The target was Protein LURP-one-related 7 from Arabidopsis thaliana.

Target sequence: MADSETPYHPDPEDLRRIPVDLFASKKLPGLSSGDLGFADSSEHLVFILRKSSSSLKSLLDSSGVPLFSISRLHNGVWELHKGDVEKRKDLVLTVKRTSKRFSKTESEVSFAGESSENLVIKGVPFQKSCTIYSQDSIVAQTSLMYKLRQIYVGRSKFRLTIFPGSIDHSLVVAMVAIFLQG

Starting nanobody, numbered sequentially: ELQLVESGGGLVQAGGSLTVSCAASGFTFDSYAMGWSRQAPGKERELVAGITSGGSTYYADTVKGRFTISRDNAKNTLYLQMNSLKPEDTAMYYCAAERLFGEWSDFDYWGQGTQVTVSG

Here is the predicted structure of the unmutated complex.
Amino acid sequence: MADSETPYHPDPEDLRRIPVDLFASKKLPGLSSGDLGFADSSEHLVFILRKSSSSLKSLLDSSGVPLFSISRLHNGVWELHKGDVEKRKDLVLTVKRTSKRFSKTESEVSFAGESSENLVIKGVPFQKSCTIYSQDSIVAQTSLMYKLRQIYVGRSKFRLTIFPGSIDHSLVVAMVAIFLQG
Amino acid sequence: ELQLVESGGGLVQAGGSLTVSCAASGFTFDSYAMGWSRQAPGKERELVAGITSGGSTYYADTVKGRFTISRDNAKNTLYLQMNSLKPEDTAMYYCAAERLFGEWSDFDYWGQGTQVTVSG
Repeated sequence: MADSETPYHPDPEDLRRIPVDLFASKKLPGLSSGDLGFADSSEHLVFILRKSSSSLKSLLDSSGVPLFSISRLHNGVWELHKGDVEKRKDLVLTVKRTSKRFSKTESEVSFAGESSENLVIKGVPFQKSCTIYSQDSIVAQTSLMYKLRQIYVGRSKFRLTIFPGSIDHSLVVAMVAIFLQG
Repeated sequence: ELQLVESGGGLVQAGGSLTVSCAASGFTFDSYAMGWSRQAPGKERELVAGITSGGSTYYADTVKGRFTISRDNAKNTLYLQMNSLKPEDTAMYYCAAERLFGEWSDFDYWGQGTQVTVSG
């Protein structure tokens, strides 16, 4: 069972966990110029987003091993596949913008597979604002450091909080990366 | 050499309309998020509107519903259509570009600005 796309279904152990924070930054120890890093609270890299020819193209682990490739179709739909850009494997999910009004954007995530539950992403991509919903529950959310900073400063770094649940953190990071571009 | 050049500023009466534009050269325009900021004398620079490479927009509350940001990737040009202008909109307007990779705290590149003056 190849199950990086395991549907969100919390078990009792997950319900007792605390949220996990990842910190997005373009300047972290060990990060190559031009990459975006996601680090834990100790500043250790967990994921790397790397551009290959246009916008975001690859999500890598901390060792630089490709986890997913990200591509945008001509119709504006985004696809996430397992593996490297040149050796893409199974389709994992698609992201489609469903609403754009002034500053607010909504997108829908559709997982490949039979028992997939769609997710909804809402926010303001330009301001790095993003919340991922499974029905009425929050799966993950970005946050600003200061309320007043959202006007001028909340663009250098952001925090991604992933709430307890069964969804793979690498999928959450990929969804955020897609939403913030679109 | 990367350059951003604003144009289209001028004097307009309150209630009027004006479009400012920004010509970009020396880079792959469609991979950048673009924005308009403004600065009035004695005030801090204010982000007015932004647009991602995928076309999602942002507007400051002070201009929402009156201003429209757009981009033409084929012409490497960014636009700001300003309607229902008020004297408070008087400022130097700057075009800016932000790479998703690189520095996120500030726009990576800025133009020289174009003056918009609203008399009323």

All structures and effects on binding were computed predictions, plausible but not measured.

## Design 1

Relative to the starting nanobody, the initial reference, K64E and F107Y left predicted binding essentially unchanged. Framework residue 64 lay against target F102 with either charge. In CDR3, Y107 kept the contact with target F126 and also reached Y152, without evident benefit.

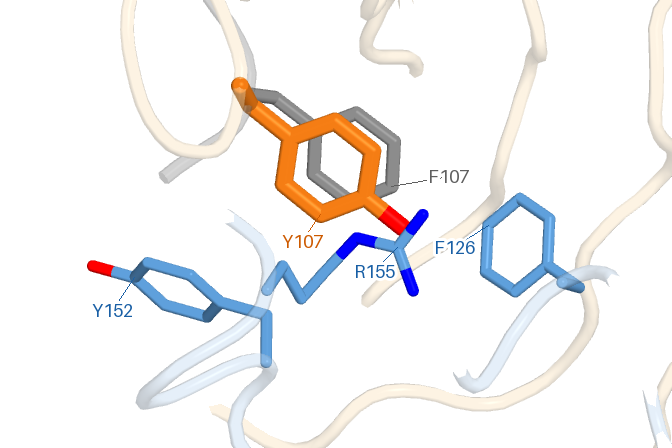
F107Y (old side chain gray, new orange) with target F126, Y152 and R155 (blue). In every panel, a dashed line is a polar contact in that particular model; the text follows the consensus of the predictions, so the two can differ.

## Design 2

S53E with F107Y was predicted to be deleterious. In CDR2, S53 had only grazed target R72 and Q181, whereas E53 formed a salt bridge with target K51 and a backbone hydrogen bond to R72. Y107 stayed on target F126. Nearby CDR2 hydrogen bonds were rearranged, but the contacts did not clearly explain the loss.

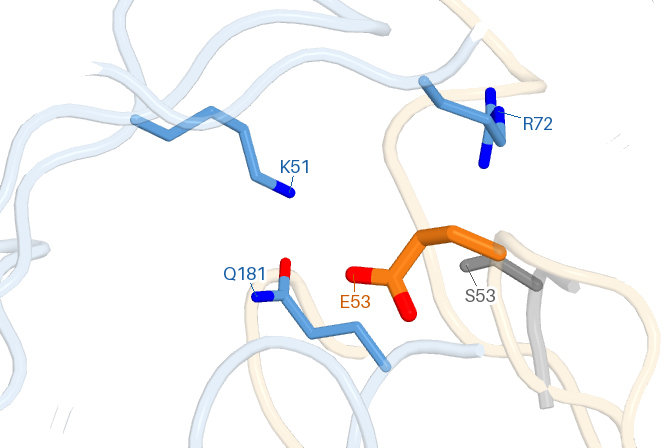
S53E with target K51, R72 and Q181.

## Design 3

F27R and L100W greatly reduced predicted binding. F27 in CDR1 had made no stable contact, and L100 in CDR3 had only brushed target K26 and Q181. The variant could not be placed reliably on the target, so no structural explanation was available.

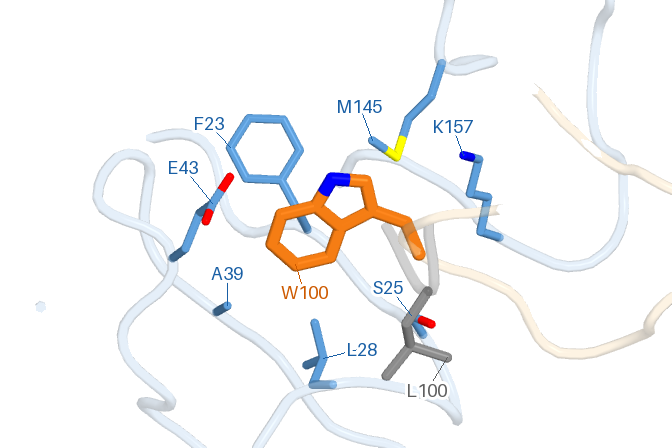
L100W, with the old binder superimposed on the new pose, near target F23, S25, L28 and M145.

## Design 4

Combining Y58W with F107Y was predicted to be harmful. In CDR2, W58 retained tyrosine's contacts with target F126 and Q127 and added S103 and V124, but binder Y107 disengaged from target F126. The larger ring may have competed for that surface.

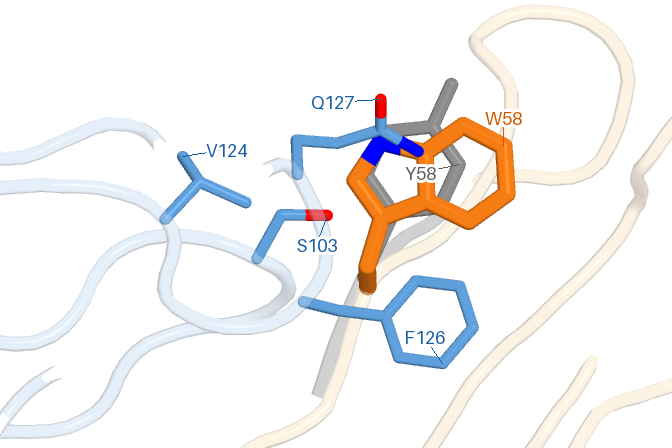
Y58W with target S103, V124, F126 and Q127.

## Design 5

S31D and S53E improved predicted binding, and this design became the reference. CDR1 residue 31, previously just touching target K51, now bonded to it through the backbone and also hydrogen-bonded to target S55. Binder E53 formed salt bridges with target K57 and R72 and rested against W78, while binder R99 gained hydrogen bonds with target K51. Acidic side chains plausibly suited this basic patch, although neither substitution was tested alone.

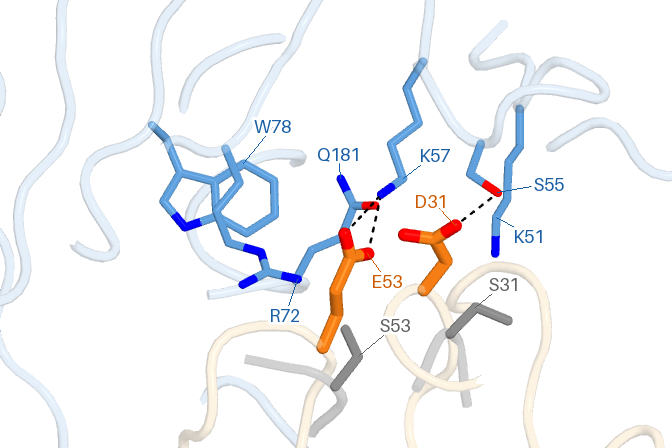
S53E and S31D with target K51, S55, K57, R72 and W78.

## Design 6

Together, E53S, E98D and R99E were predicted to be strongly deleterious. Binder residue 53 gave up its salt bridges to target K57 and R72, and binder D31 lost target S55. In CDR3, D98 paired with target K26, and E99 replaced arginine's hydrogen bonds to target K51 with a salt bridge. The new charge pairs apparently did not compensate for the disturbed network.

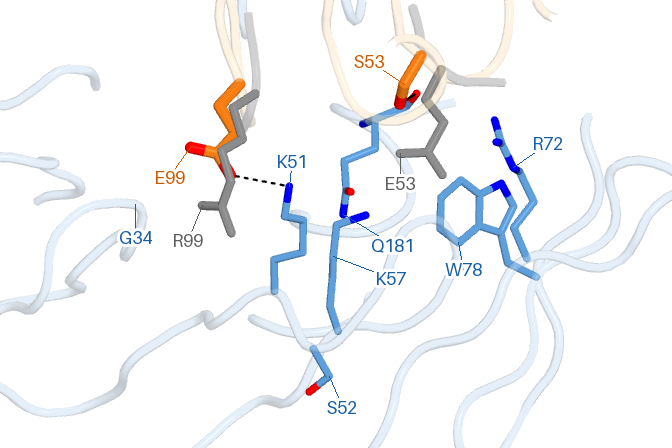
E53S and R99E with target K51, K57, R72 and W78.

## Design 7

W104Y alone slightly reduced predicted binding. The CDR3 tryptophan had covered target F126, Q127 and Y146, whereas tyrosine touched Q127 and L144. Losing the aromatic partners may have carried a small cost in this loop arrangement.

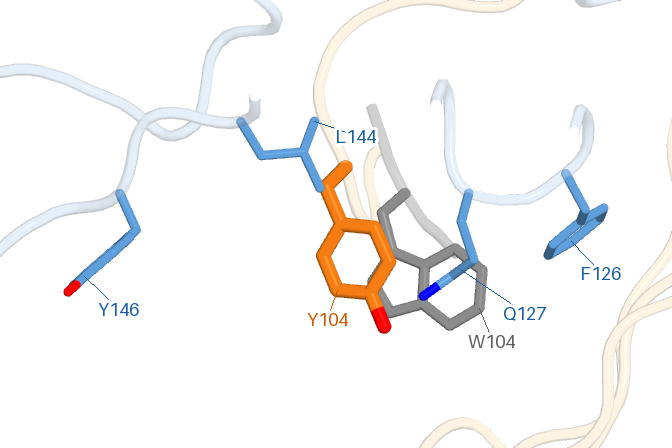
W104Y with target F126, Q127, L144 and Y146.

## Design 8

The pair L100W and S105Y was predicted to be neutral. In the reference, L100 lay against target D35, L36 and L49. Tryptophan extended this footprint to target R50 and K51 and hydrogen-bonded to the G34 backbone, while binder residue 105 remained unengaged. Losses elsewhere, including the contact of binder E53 with target W78, may have offset the gain.

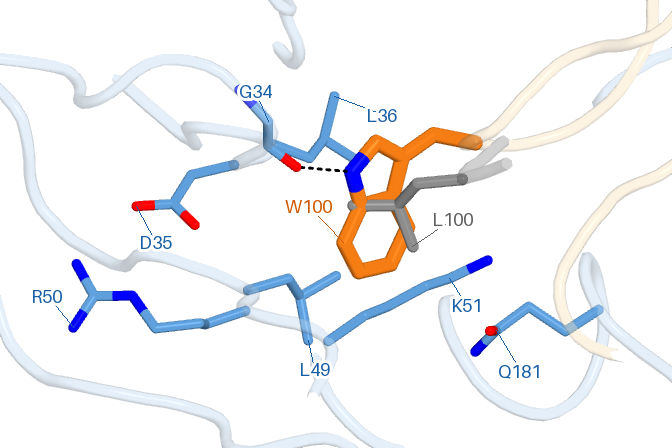
L100W with target G34, D35, L36, L49, R50 and K51.

## Design 9

E98D, L100W and E103T were predicted to be beneficial and were carried into the new reference. D98 formed a salt bridge with target K26, which glutamate had scarcely contacted. W100 again spread over target L36 and L49 through K51 and bonded to the G34 backbone. Binder residue 103 exchanged a salt bridge with target R155 for hydrogen bonds to the F126 backbone and K128. Since L100W had brought no net gain in design 8, the shorter side chains at 98 and 103 may have helped the loop fit.

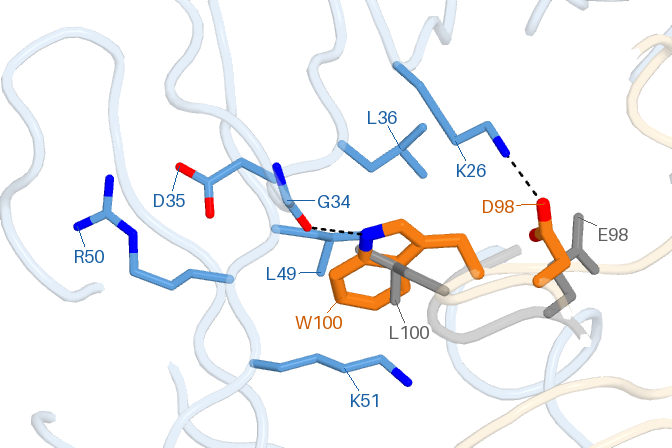
L100W and E98D with target K26, G34, L36, L49 and K51.

## Design 10

Predicted binding improved with R99Q and W104Y, making this design the reference. Q99 preserved arginine's backbone hydrogen bond to target K51. W104 had by now lain against a patch including target K26, L36, K128 and F158, whereas Y104 made a backbone-to-backbone bond with target G154. Binder G102 and D106 gained hydrogen bonds to target K128 and S156, respectively. Resettling of CDR3 might explain the contrast with design 7, although R99Q could also have contributed.

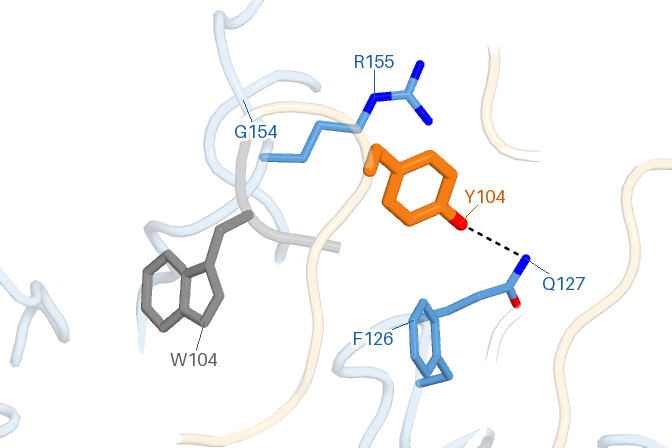
W104Y, with the old binder superimposed on the new pose, near target F126, Q127, G154 and R155.

## Design 11

W100Y, T103E and Y104W sharply reduced predicted binding. Y100 still met target L36 and L49 but no longer covered R50 and K51. Binder residues 103 and 104 both lost their bonds to the target G154 backbone: E103 paired with target K128 instead, and W104 found no lasting partner. The cost of each substitution could not be separated.

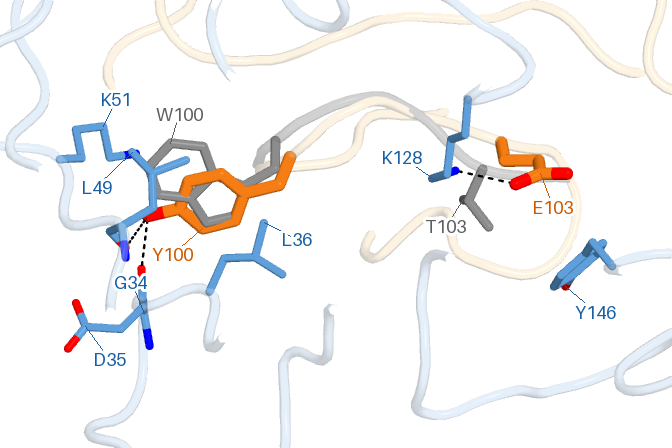
W100Y and T103E with target L36, L49, K51, K128 and Y146.

## Design 12

F27R, T103E and Y104L were predicted to be harmless, but were not retained. Binder residue 27 stayed unengaged, and L104 made no stable contact. E103 formed salt bridges with target K26 and K128, perhaps balancing the lost bonds to G154. This tolerance suggested that T103E alone did not account for design 11.

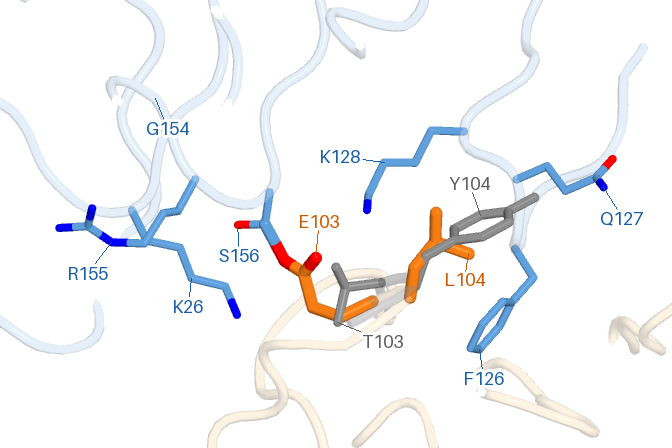
T103E and Y104L with target K26, K128, G154 and S156.

## Design 13

The single reversion E53S left predicted binding about the same, and the reference was kept. Serine lost the salt bridges to target K57 and R72 and the contact with W78, but hydrogen-bonded to R72 through its own backbone and to the backbone of target Q181. The charge was thus apparently dispensable in this background, which cautioned against blaming design 6 on E53S alone.

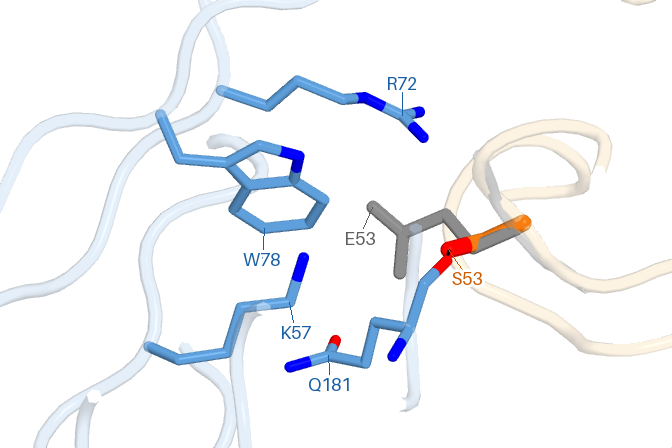
E53S with target K57, R72, W78 and Q181.

## Design 14

T103F with Y104T was predicted to be harmful. F103 settled against target K128 and L144, and T104 against target Q127. Their hydrogen bonds to target G154 disappeared, as did that between binder D106 and target S156. Packing alone seemed a poor replacement for these polar contacts.

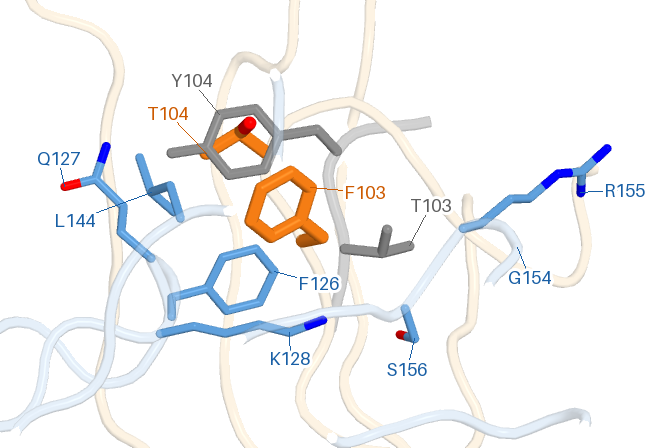
T103F and Y104T with target Q127, K128, L144, G154 and S156.

## Design 15

With T103E, Y104L and S105Y, predicted binding was roughly unchanged. These binder positions all lost their hydrogen bonds to target G154. L104 had no consistent partner, but E103 paired with target K26 and Y105 leaned on target R149, possibly compensating.

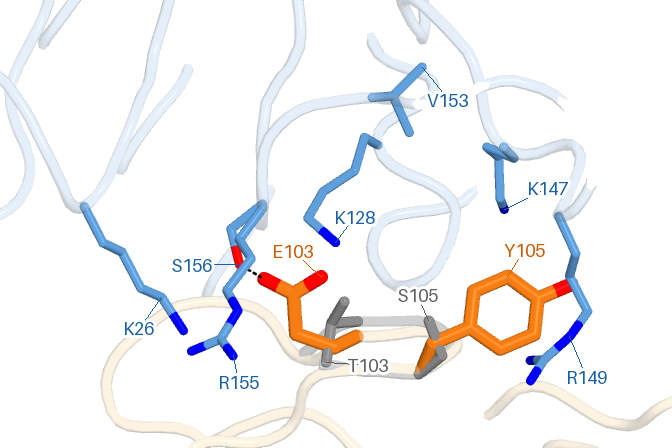
T103E and S105Y with target K26, K128, R149 and S156.

## Final design and target preferences

Design 10 was the best overall, with a confidently modelled interface and predicted binding greatly improved over the start. It carried S31D, S53E, E98D, R99Q, L100W, E103T and W104Y.

Final sequence: ELQLVESGGGLVQAGGSLTVSCAASGFTFDDYAMGWSRQAPGKERELVAGITEGGSTYYADTVKGRFTISRDNAKNTLYLQMNSLKPEDTAMYYCAADQWFGTYSDFDYWGQGTQVTVSG

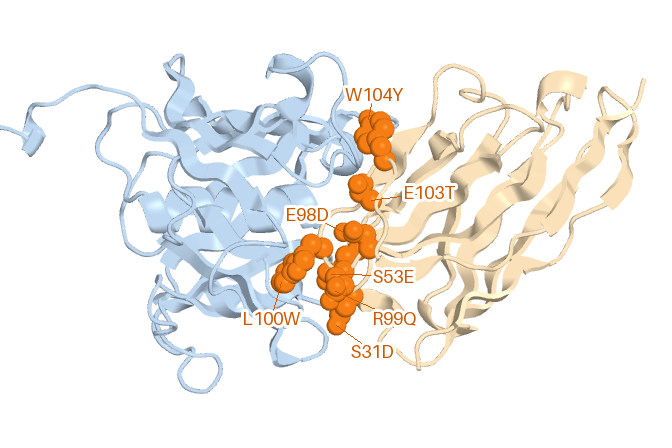
The final complex, with the target pale blue, the binder pale orange and substituted side chains as orange spheres.

The predictions favored a binder that surrounded target F126 with L47, T52, Y58 and F107, and placed large aromatics, W100 and F101, on the hydrophobic surface around target L36. They also favored combinations containing short acidic residues: D31 beside target K51 and S55, and D98, which joined binder D108 at target K26. Position 53 accepted glutamate or serine in the final background, and glutamine served at 99. Binder residues 103–106 hydrogen-bonded along target G154 and S156, although glutamate at 103 with leucine at 104 offered a comparable alternative.

The predictions argued against Y58W, R99E, W100Y with Y104W, and T103F with Y104T, each seen only in combinations. Added salt bridges or bulk did not reliably improve predicted binding, and substitutions at 53, 100 and 104 needed to be judged together with the surrounding loops.